# Editing a minibinder against a Lactobacillus DUF3284 domain-containing protein

Target sequence: MRADTLTYRYVYQSPQNKLYQTLLDQQLKYFKYHDANITSLHEGDEISTNLKTKIRNLDSATTIKVTKIVPNKEFQLETHQPGDHNITQTFKFDKNVNGKNELVYSEQTNIKTVRGQSYFFLTALLYKFFYNRGMKKKLQYLDKIALGVA

Starting binder: MFLQEQLDKLFQFRMSLIELIEIAATKKLSEEEVEEKFKDLFFDMVGDDYDEEAEKIYRIGLKELIKIKKQ

Predicted structure:
């Protein structure tokens, strides 16, 4: 079994602590939407979600758990999906090789071996395309909020 | 819009694409049916942001999907 990691790098303009807090505030709103009893995020907090697939219209019951909070530096979630599929979502705040403030978002999966290399190529290509477009817009918006201009 | 809602939409797309790949591999659908289903998934994701890059990615993705069907 091979773990695949998708990474998106965003050079942010806001102060690191403000962008980190903005991220956590957005994640808290999401957790509260699914469990109104959650008033702040702690390691170990867990919610359940369910999405229907579009081809077979099957329920995809998932759980999402906060696995790591390192103030101003790191935030991590672990998602469990049907079929023992795990996705680890990690946000790291650091400086890149050019000394610029960079938020690195990654998704690491422990996907079981699937038939054919086209399976990995096709899913990775399309996911990455939509991922890059979506994450760019969202992280730009979060940065604007953290700067106080949005 | 919550950041995680965008990630949920990406997750839904991934699972739906895997379903379509699996169905295409069974050869139970015609090439036209596979293309129709892929088109629906792809353009639902792209929405109003369709451009030349999206067109290229669509064609590459469709070609790979049909290749899987023919195997």
């Amino acid at each position: 079994m091979r773990a695949d990691t998708l990474t998106y790098r965003y050079v942010y303009q806001s102060p690191q602590n403000k962008l980190y807090q903005t991220l956590l505030d957005q994640q808290l709103k999401y957790f509260k939407y699914h469990d109104a009893n959650i008033t702040s995020l702690h390691e170990g907090d867990e919610i359940s979600t369910n999405l229907k697939t579009k081809i077979r219209n099957l329920d995809s019951a998932t759980t999402i758990k906060v696995t790591k909070i390192v103030p101003n530096k790191e935030f991590q979630l672990e998602t469990h999906q049907p079929g023992d599929h795990n996705i680890t979502q990690t946000f790291k705040f650091d400086k890149n090789v050019n000394g610029k403030n960079e938020l690195v978002y990654s998704e690491q999966t422990n996907i079981k071996t699937v038939r054919g290399q086209s399976y990995f190529f096709l899913t990775a290509l399309l996911y990455k395309f939509f991922y890059n477009r979506g994450m760019k817009k969202k992280l730009q918006y979060l940065d604007k909020i953290a700067l106080g201009v949005a | 819009m919550f950041l995680q809602e965008q990630l949920d939409k990406l997750f839904q797309f991934r699972m739906s694409l895997i379903e379509l790949i699996e169905i295409a591999a069974t050869k139970k659908l015609s090439e036209e049916e596979v293309e129709e289903k892929f088109k629906d998934l792809f353009f639902d994701m792209v929405g109003d942001d369709y451009d030349e890059e999206a067109e290229k990615i669509y064609r590459i993705g469709l070609k790979e999907l049909i290749k899987i069907k023919k195997q």

The binder has 71 residues and three helices. Its site on this DUF3284 domain-containing protein includes a helical stretch rich in nonpolar side chains, from Ser118 to Leu142, a loop around Lys54 and Arg56, a helical patch around Tyr30, and several strands.

All structures and binding effects here are model predictions, not experimental findings. Each step edits the template, meaning the best design so far, and is compared with it. Edits always refer to binder positions.

## Step 1: Q4L and R14Y

Problem: Is the Q4L, R14Y variant an improvement over the template?

Solution: No, it's predicted to be on par. In helix 1, Gln4 rests on the target's Tyr30, while Leu4 also reaches Gln27, Phe31 and Leu77. Tyr14 keeps the arginine's contact with target Tyr127 and adds Ile111 and Thr123. The extra packing brings no net gain, so the template stays.

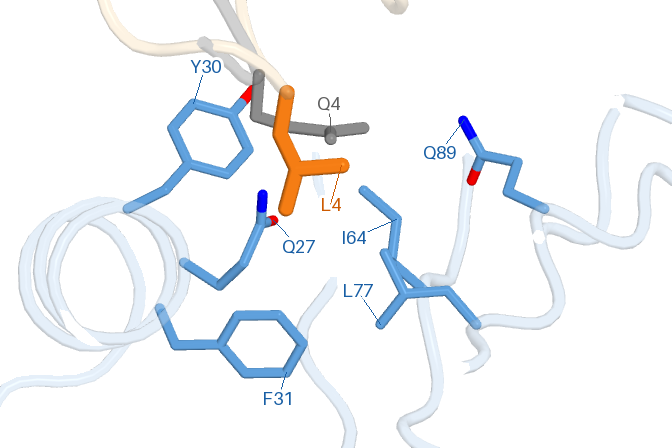
Q4L beside target Gln27, Tyr30, Phe31 and Leu77, with the old side chain gray, the new one orange and target residues blue. Here and below, any dashes link polar atoms that lie close in one sampled model; some don't hold up in repeat predictions, and the text doesn't count them.

## Step 2: F42S, I57L and I68M

Problem: Where does the F42S, I57L, I68M variant land relative to the template?

Solution: Far below it in predicted binding. Phe42, in helix 2, lies against the target's Leu126 and Phe130, but little Ser42 touches only Phe130. In helix 3, Leu57 preserves the contact with target Phe129, while Met68 only grazes Ser118, where isoleucine packed. Losing the ring is a plausible cause, though the edits aren't separated.

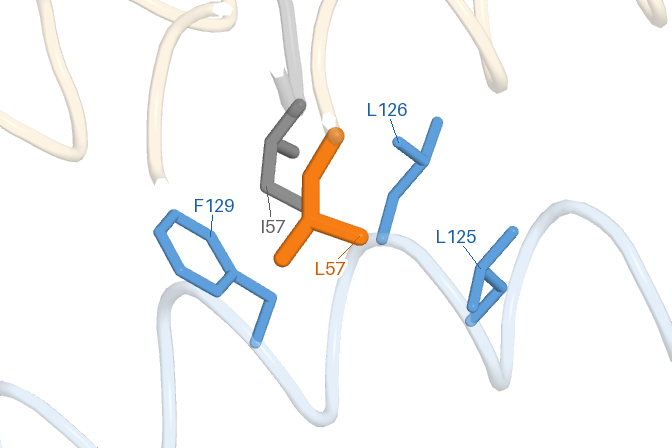
I57L beside target Leu125, Leu126 and Phe129.

## Step 3: M15A, I57M and E64K

Problem: With M15A, I57M and E64K, does the binder become less sticky toward the target?

Solution: Yes, the prediction is much less sticky. Position 15, in helix 1, hardly meets the target with either side chain. In helix 3, Met57 gives up isoleucine's hold on target Phe129, and Lys64 loses glutamate's packing against Phe121 and Leu122. That helix probably loses support.

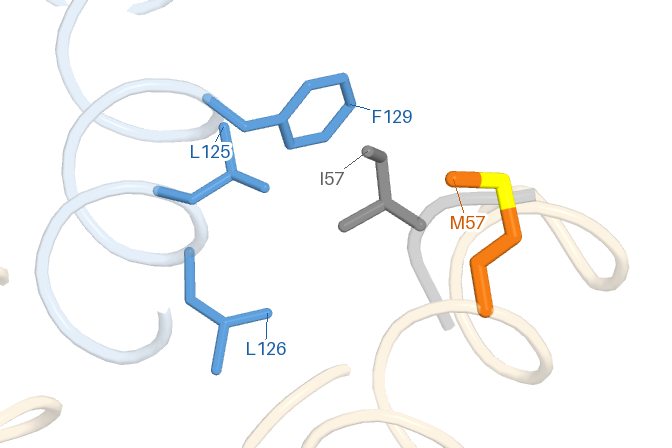
I57M beside target Leu125, Leu126 and Phe129.

## Step 4: F42M

Problem: Should F42M be avoided?

Solution: Yes, predicted binding drops sharply. Like serine, Met42 keeps the target's Phe130 and loses Leu126. This edit comes alone, suggesting that a flexible nonpolar chain cannot replace a broad, rigid ring here.

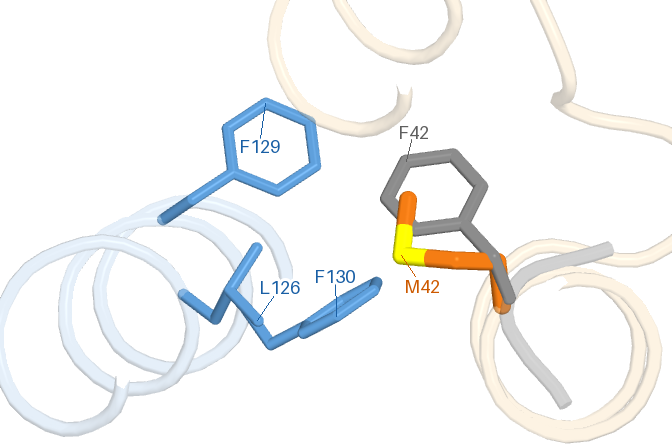
F42M beside target Leu126, Phe129 and Phe130.

## Step 5: Q6H, F42V and M45Y

Problem: Is binding enhanced by Q6H, F42V and M45Y?

Solution: No, it's greatly diminished in the model. His6, in helix 1, touches the target's Gly134 and Lys138 as glutamine did. Tyr45, in helix 2, keeps methionine's packing on target Phe130 and adds a hydrogen bond to its backbone. Val42, however, falls short of Leu126, again pointing to the missing ring.

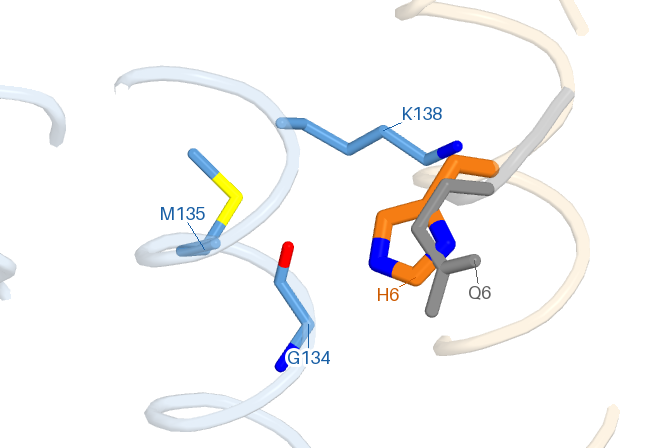
Q6H beside target Gly134, Met135 and Lys138.

## Step 6: E19Q

Problem: Is the E19Q variant an improvement over the template?

Solution: No, it's a predicted setback. Glu19, in helix 1, hydrogen-bonds to the target's Thr53 and the backbone of Ile55 and Arg56. Gln19 loses the Ile55 bond. A carboxylate accepts hydrogen bonds on both oxygens, which probably suits this positively charged loop better than a neutral amide does.

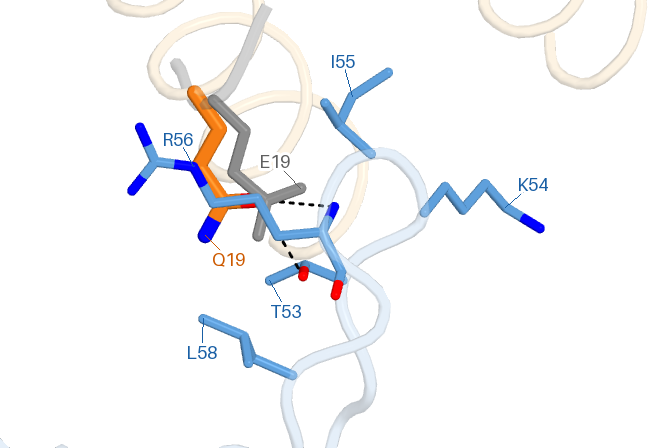
E19Q beside target Thr53, Ile55 and Arg56.

## Step 7: E64L

Problem: Where does the E64L variant land relative to the template?

Solution: On par in the prediction, so it isn't kept. Leu64 packs against the target's Phe121 and Leu122 just as Glu64 does, suggesting that this spot doesn't need the negative charge.

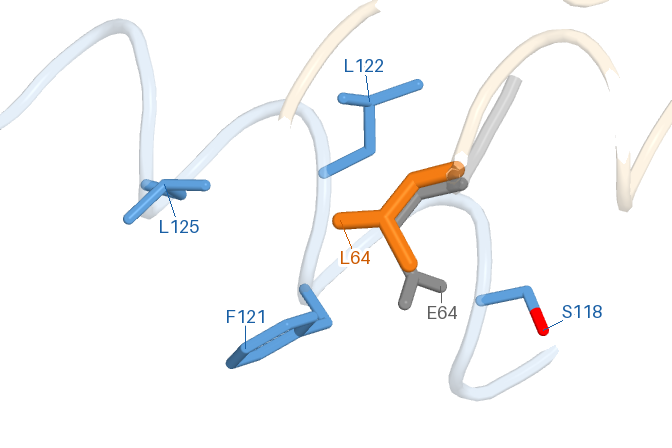
E64L beside target Phe121 and Leu122.

## Step 8: L10A, L17T and E19Y

Problem: With L10A, L17T and E19Y, does the binder become less sticky?

Solution: Yes, far less sticky by prediction. All three sit in helix 1. Leu10 nestles among the target's Tyr127, Phe130 and Tyr131, whereas Ala10 makes no lasting contact. Thr17 retains leucine's contact with target Leu126 but loses Thr123. Tyr19 trades the loop hydrogen bonds for packing on target Asn57. Any of these losses could contribute.

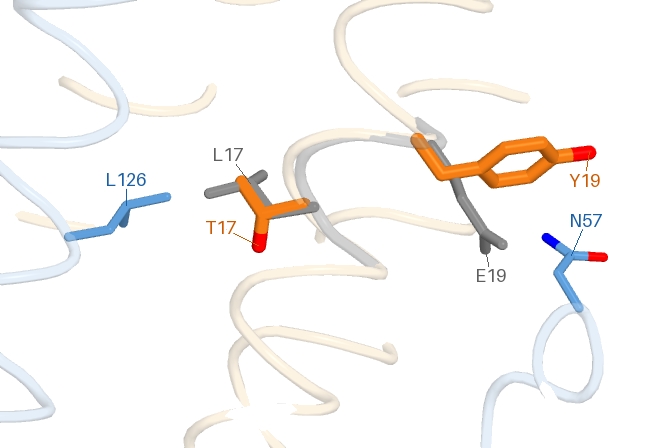
E19Y and L17T with target Asn57 and Leu126, the old binder overlaid on the new pose.

## Step 9: S16N and D44E

Problem: Should the pairing of S16N and D44E be avoided?

Solution: Yes, predicted binding drops. Asn16, in helix 1, keeps serine's hydrogen bond to the backbone of target Lys54, and Glu44, in helix 2, keeps aspartate's salt bridge to that lysine. These contacts don't explain the decline, though the longer side chains may crowd the loop.

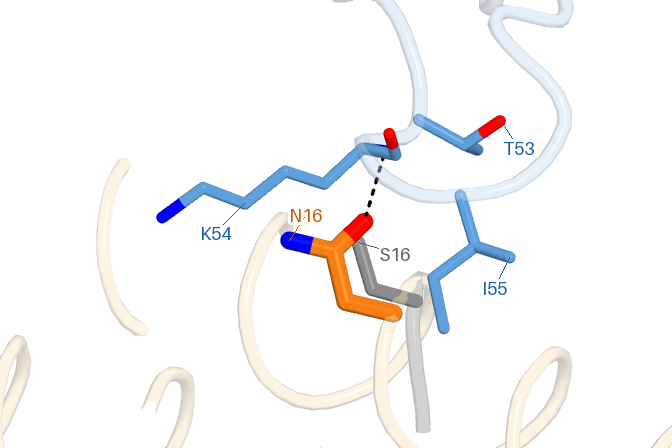
S16N beside target Thr53, Lys54 and Ile55.

## Step 10: Q4I and L41F

Problem: Is binding enhanced by Q4I and L41F?

Solution: No, it's predicted to be greatly diminished. Ile4 adds the target's Lys29 to the existing Tyr30 contact. Phe41, in helix 2, keeps target Ile55 but loses leucine's contact with Lys54. The binder's first residues also pull away from target Lys138. Neither edit can be singled out.

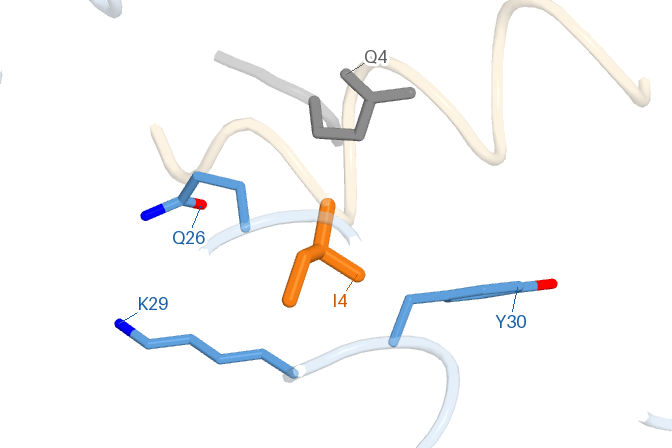
Q4I with target Gln26, Lys29 and Tyr30, the old binder overlaid on the new pose.

## Step 11: L10A and E19Q

Problem: Is the L10A, E19Q variant an improvement over the template?

Solution: No, the model shows a large setback. Gln19 again misses the backbone of target Ile55, and Ala10 merely brushes Tyr131. E19Q alone costs less, which suggests that Leu10's fit among the target's aromatic rings matters.

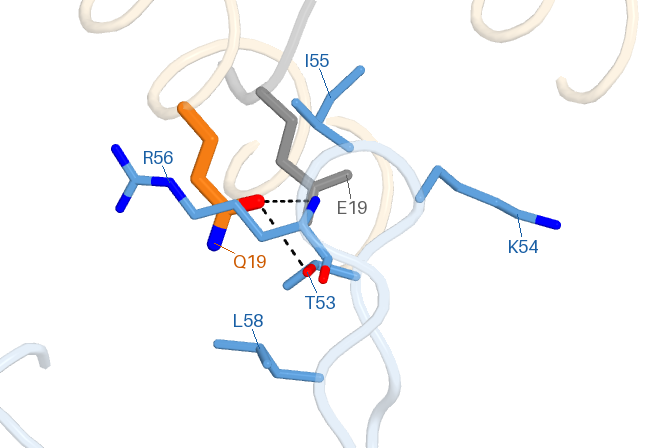
E19Q beside target Thr53, Ile55 and Arg56.

## Step 12: Q6S, L7R and F42Y

Problem: Where does the Q6S, L7R, F42Y variant land relative to the template?

Solution: Above it in predicted binding, making this the new template. Ser6 keeps the target's Lys138 but loses Gly134. In helix 1, Arg7 exchanges leucine's packing on target Tyr105 for a salt bridge with Glu107. Tyr42 retains a ring and touches both Leu126 and Phe130 on the target. The salt bridge may help, but the credit belongs to the set.

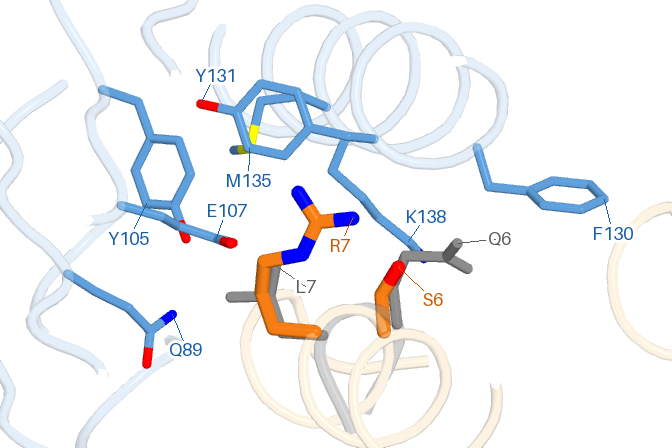
L7R and Q6S beside target Tyr105, Glu107 and Lys138.

## Step 13: F2L

Problem: With F2L, does the binder become less sticky?

Solution: No, it's predicted to become stickier, and the edit is kept. In the template, Phe2, in the opening loop, only skims the target's Gln26 and Lys138. Leu2 settles against Lys29 and Tyr30, and the backbone of binder Leu3 gains a hydrogen bond to target Gln26. The smaller side chain seems to seat this end better.

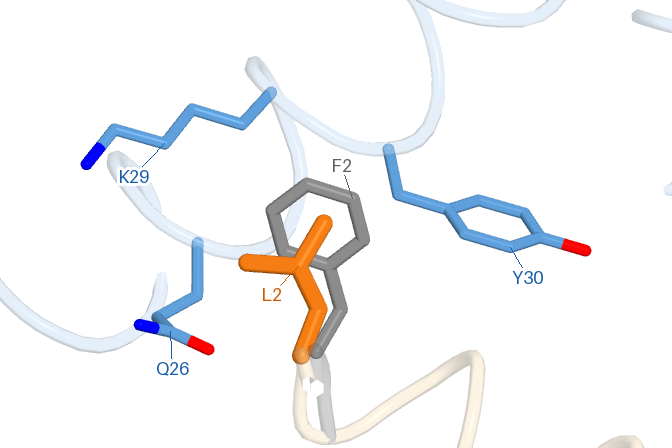
F2L beside target Gln26, Lys29 and Tyr30.

## Step 14: S16G, E19R and I68S

Problem: Should the combination of S16G, E19R and I68S be avoided?

Solution: Yes, modelled binding drops steeply. Gly16 loses the hydrogen bond to target Lys54. Arg19 forfeits glutamate's hydrogen bonds and brings a positive charge close to target Arg56. Ser68 scarcely reaches target Ser118, whereas Ile68 packed on it and Tyr119. Charge repulsion and lost contacts probably both contribute.

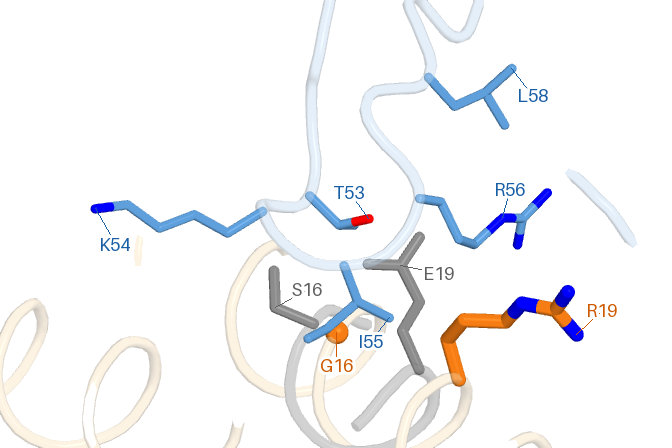
E19R and S16G beside target Thr53, Lys54, Ile55 and Arg56.

## Step 15: S6Y and R7M

Problem: Is binding enhanced by S6Y and R7M?

Solution: Yes, it's enhanced in the prediction, and both edits join the template. Where serine touched only the target's Lys138, Tyr6 also covers Gly134 and hydrogen-bonds to the backbone of Phe130. Glycine has no side chain, leaving room for a ring to lie against the helix. Met7 keeps arginine's packing on target Met135 but drops the Glu107 salt bridge, so that bridge appears dispensable here.

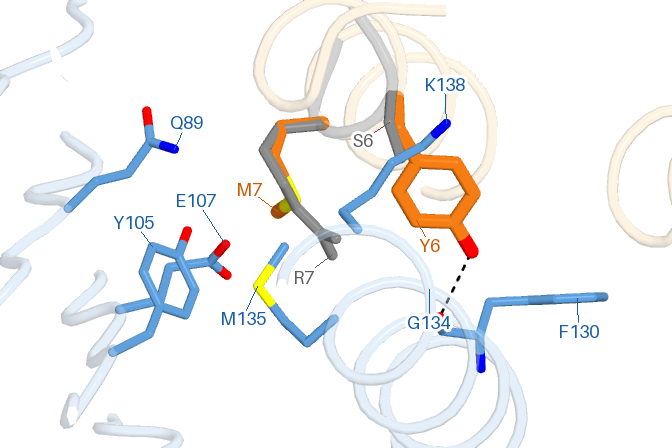
R7M and S6Y beside target Glu107, Phe130, Gly134, Met135 and Lys138.

## Step 16: Q71M

Problem: Is the Q71M variant an improvement over the template?

Solution: No, it's predicted to be on par, and Gln71 stays. With either side chain, the binder's last residue only grazes target Ser118, so its chemistry probably matters little.

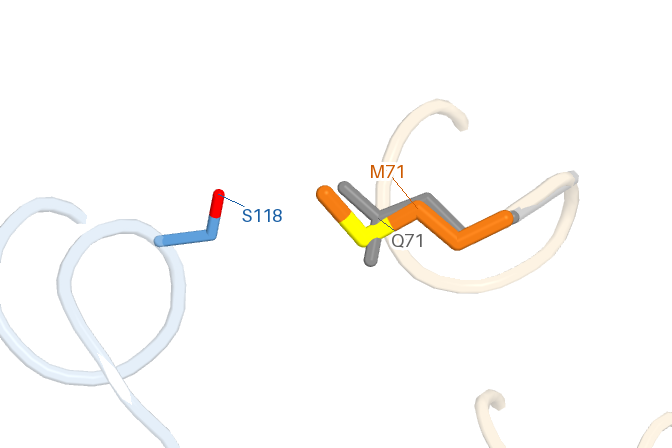
Q71M beside target Ser118.

## Step 17: Y6E

Problem: Where does the Y6E variant land relative to the template?

Solution: Below it in predicted binding. Glu6 loses the hydrogen bond to target Phe130 and the packing on Gly134, and it hardly reaches Lys138 despite their opposite charges. This lone edit supports a role for tyrosine's ring and hydroxyl.

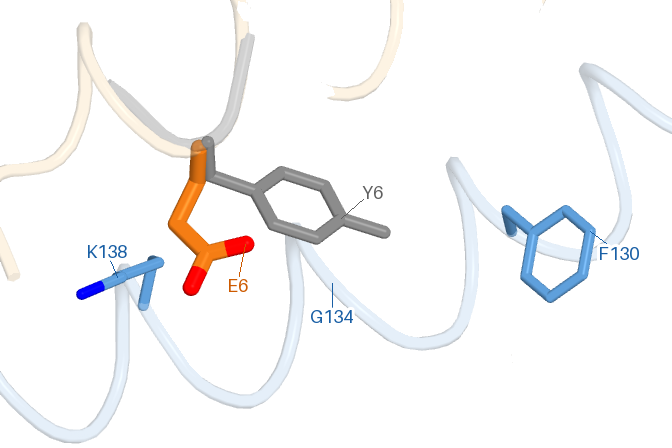
Y6E beside target Phe130, Gly134 and Lys138.

## What this target wants

The best design comes from step 15. It carries F2L, Q6Y, L7M and F42Y relative to the start, and its predicted binding is far better, with a confidently modelled interface.

Final binder: MLLQEYMDKLFQFRMSLIELIEIAATKKLSEEEVEEKFKDLYFDMVGDDYDEEAEKIYRIGLKELIKIKKQ

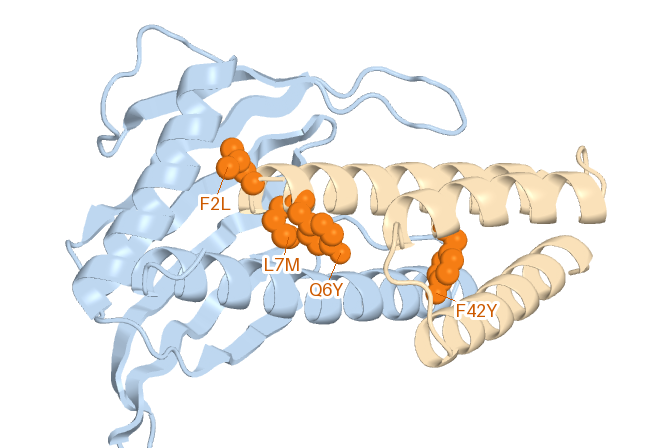
The final complex, with the target pale blue, the binder pale orange and side chains that differ from the start as orange spheres.

Along the target's helical stretch, the predictions favor well-fitted nonpolar and aromatic side chains. Binder Leu10 sits among target Tyr127, Phe130 and Tyr131, and Tyr6 lies over Gly134. Position 42 does best with phenylalanine or tyrosine against target Phe130. Met7, Leu17 and Ile57 add packing, though none is tested alone. At position 2, leucine is preferred to phenylalanine beside target Lys29 and Tyr30.

At the target's Lys54 and Arg56 loop, the predictions favor glutamate at binder position 19, with Ser16 and Asp44 left as they are.

They argue against removing the ring at 42, shrinking Leu10, putting glutamate at 6, or making position 19 neutral or positive. More nonpolar side chains at 64 or 71 bring no predicted benefit.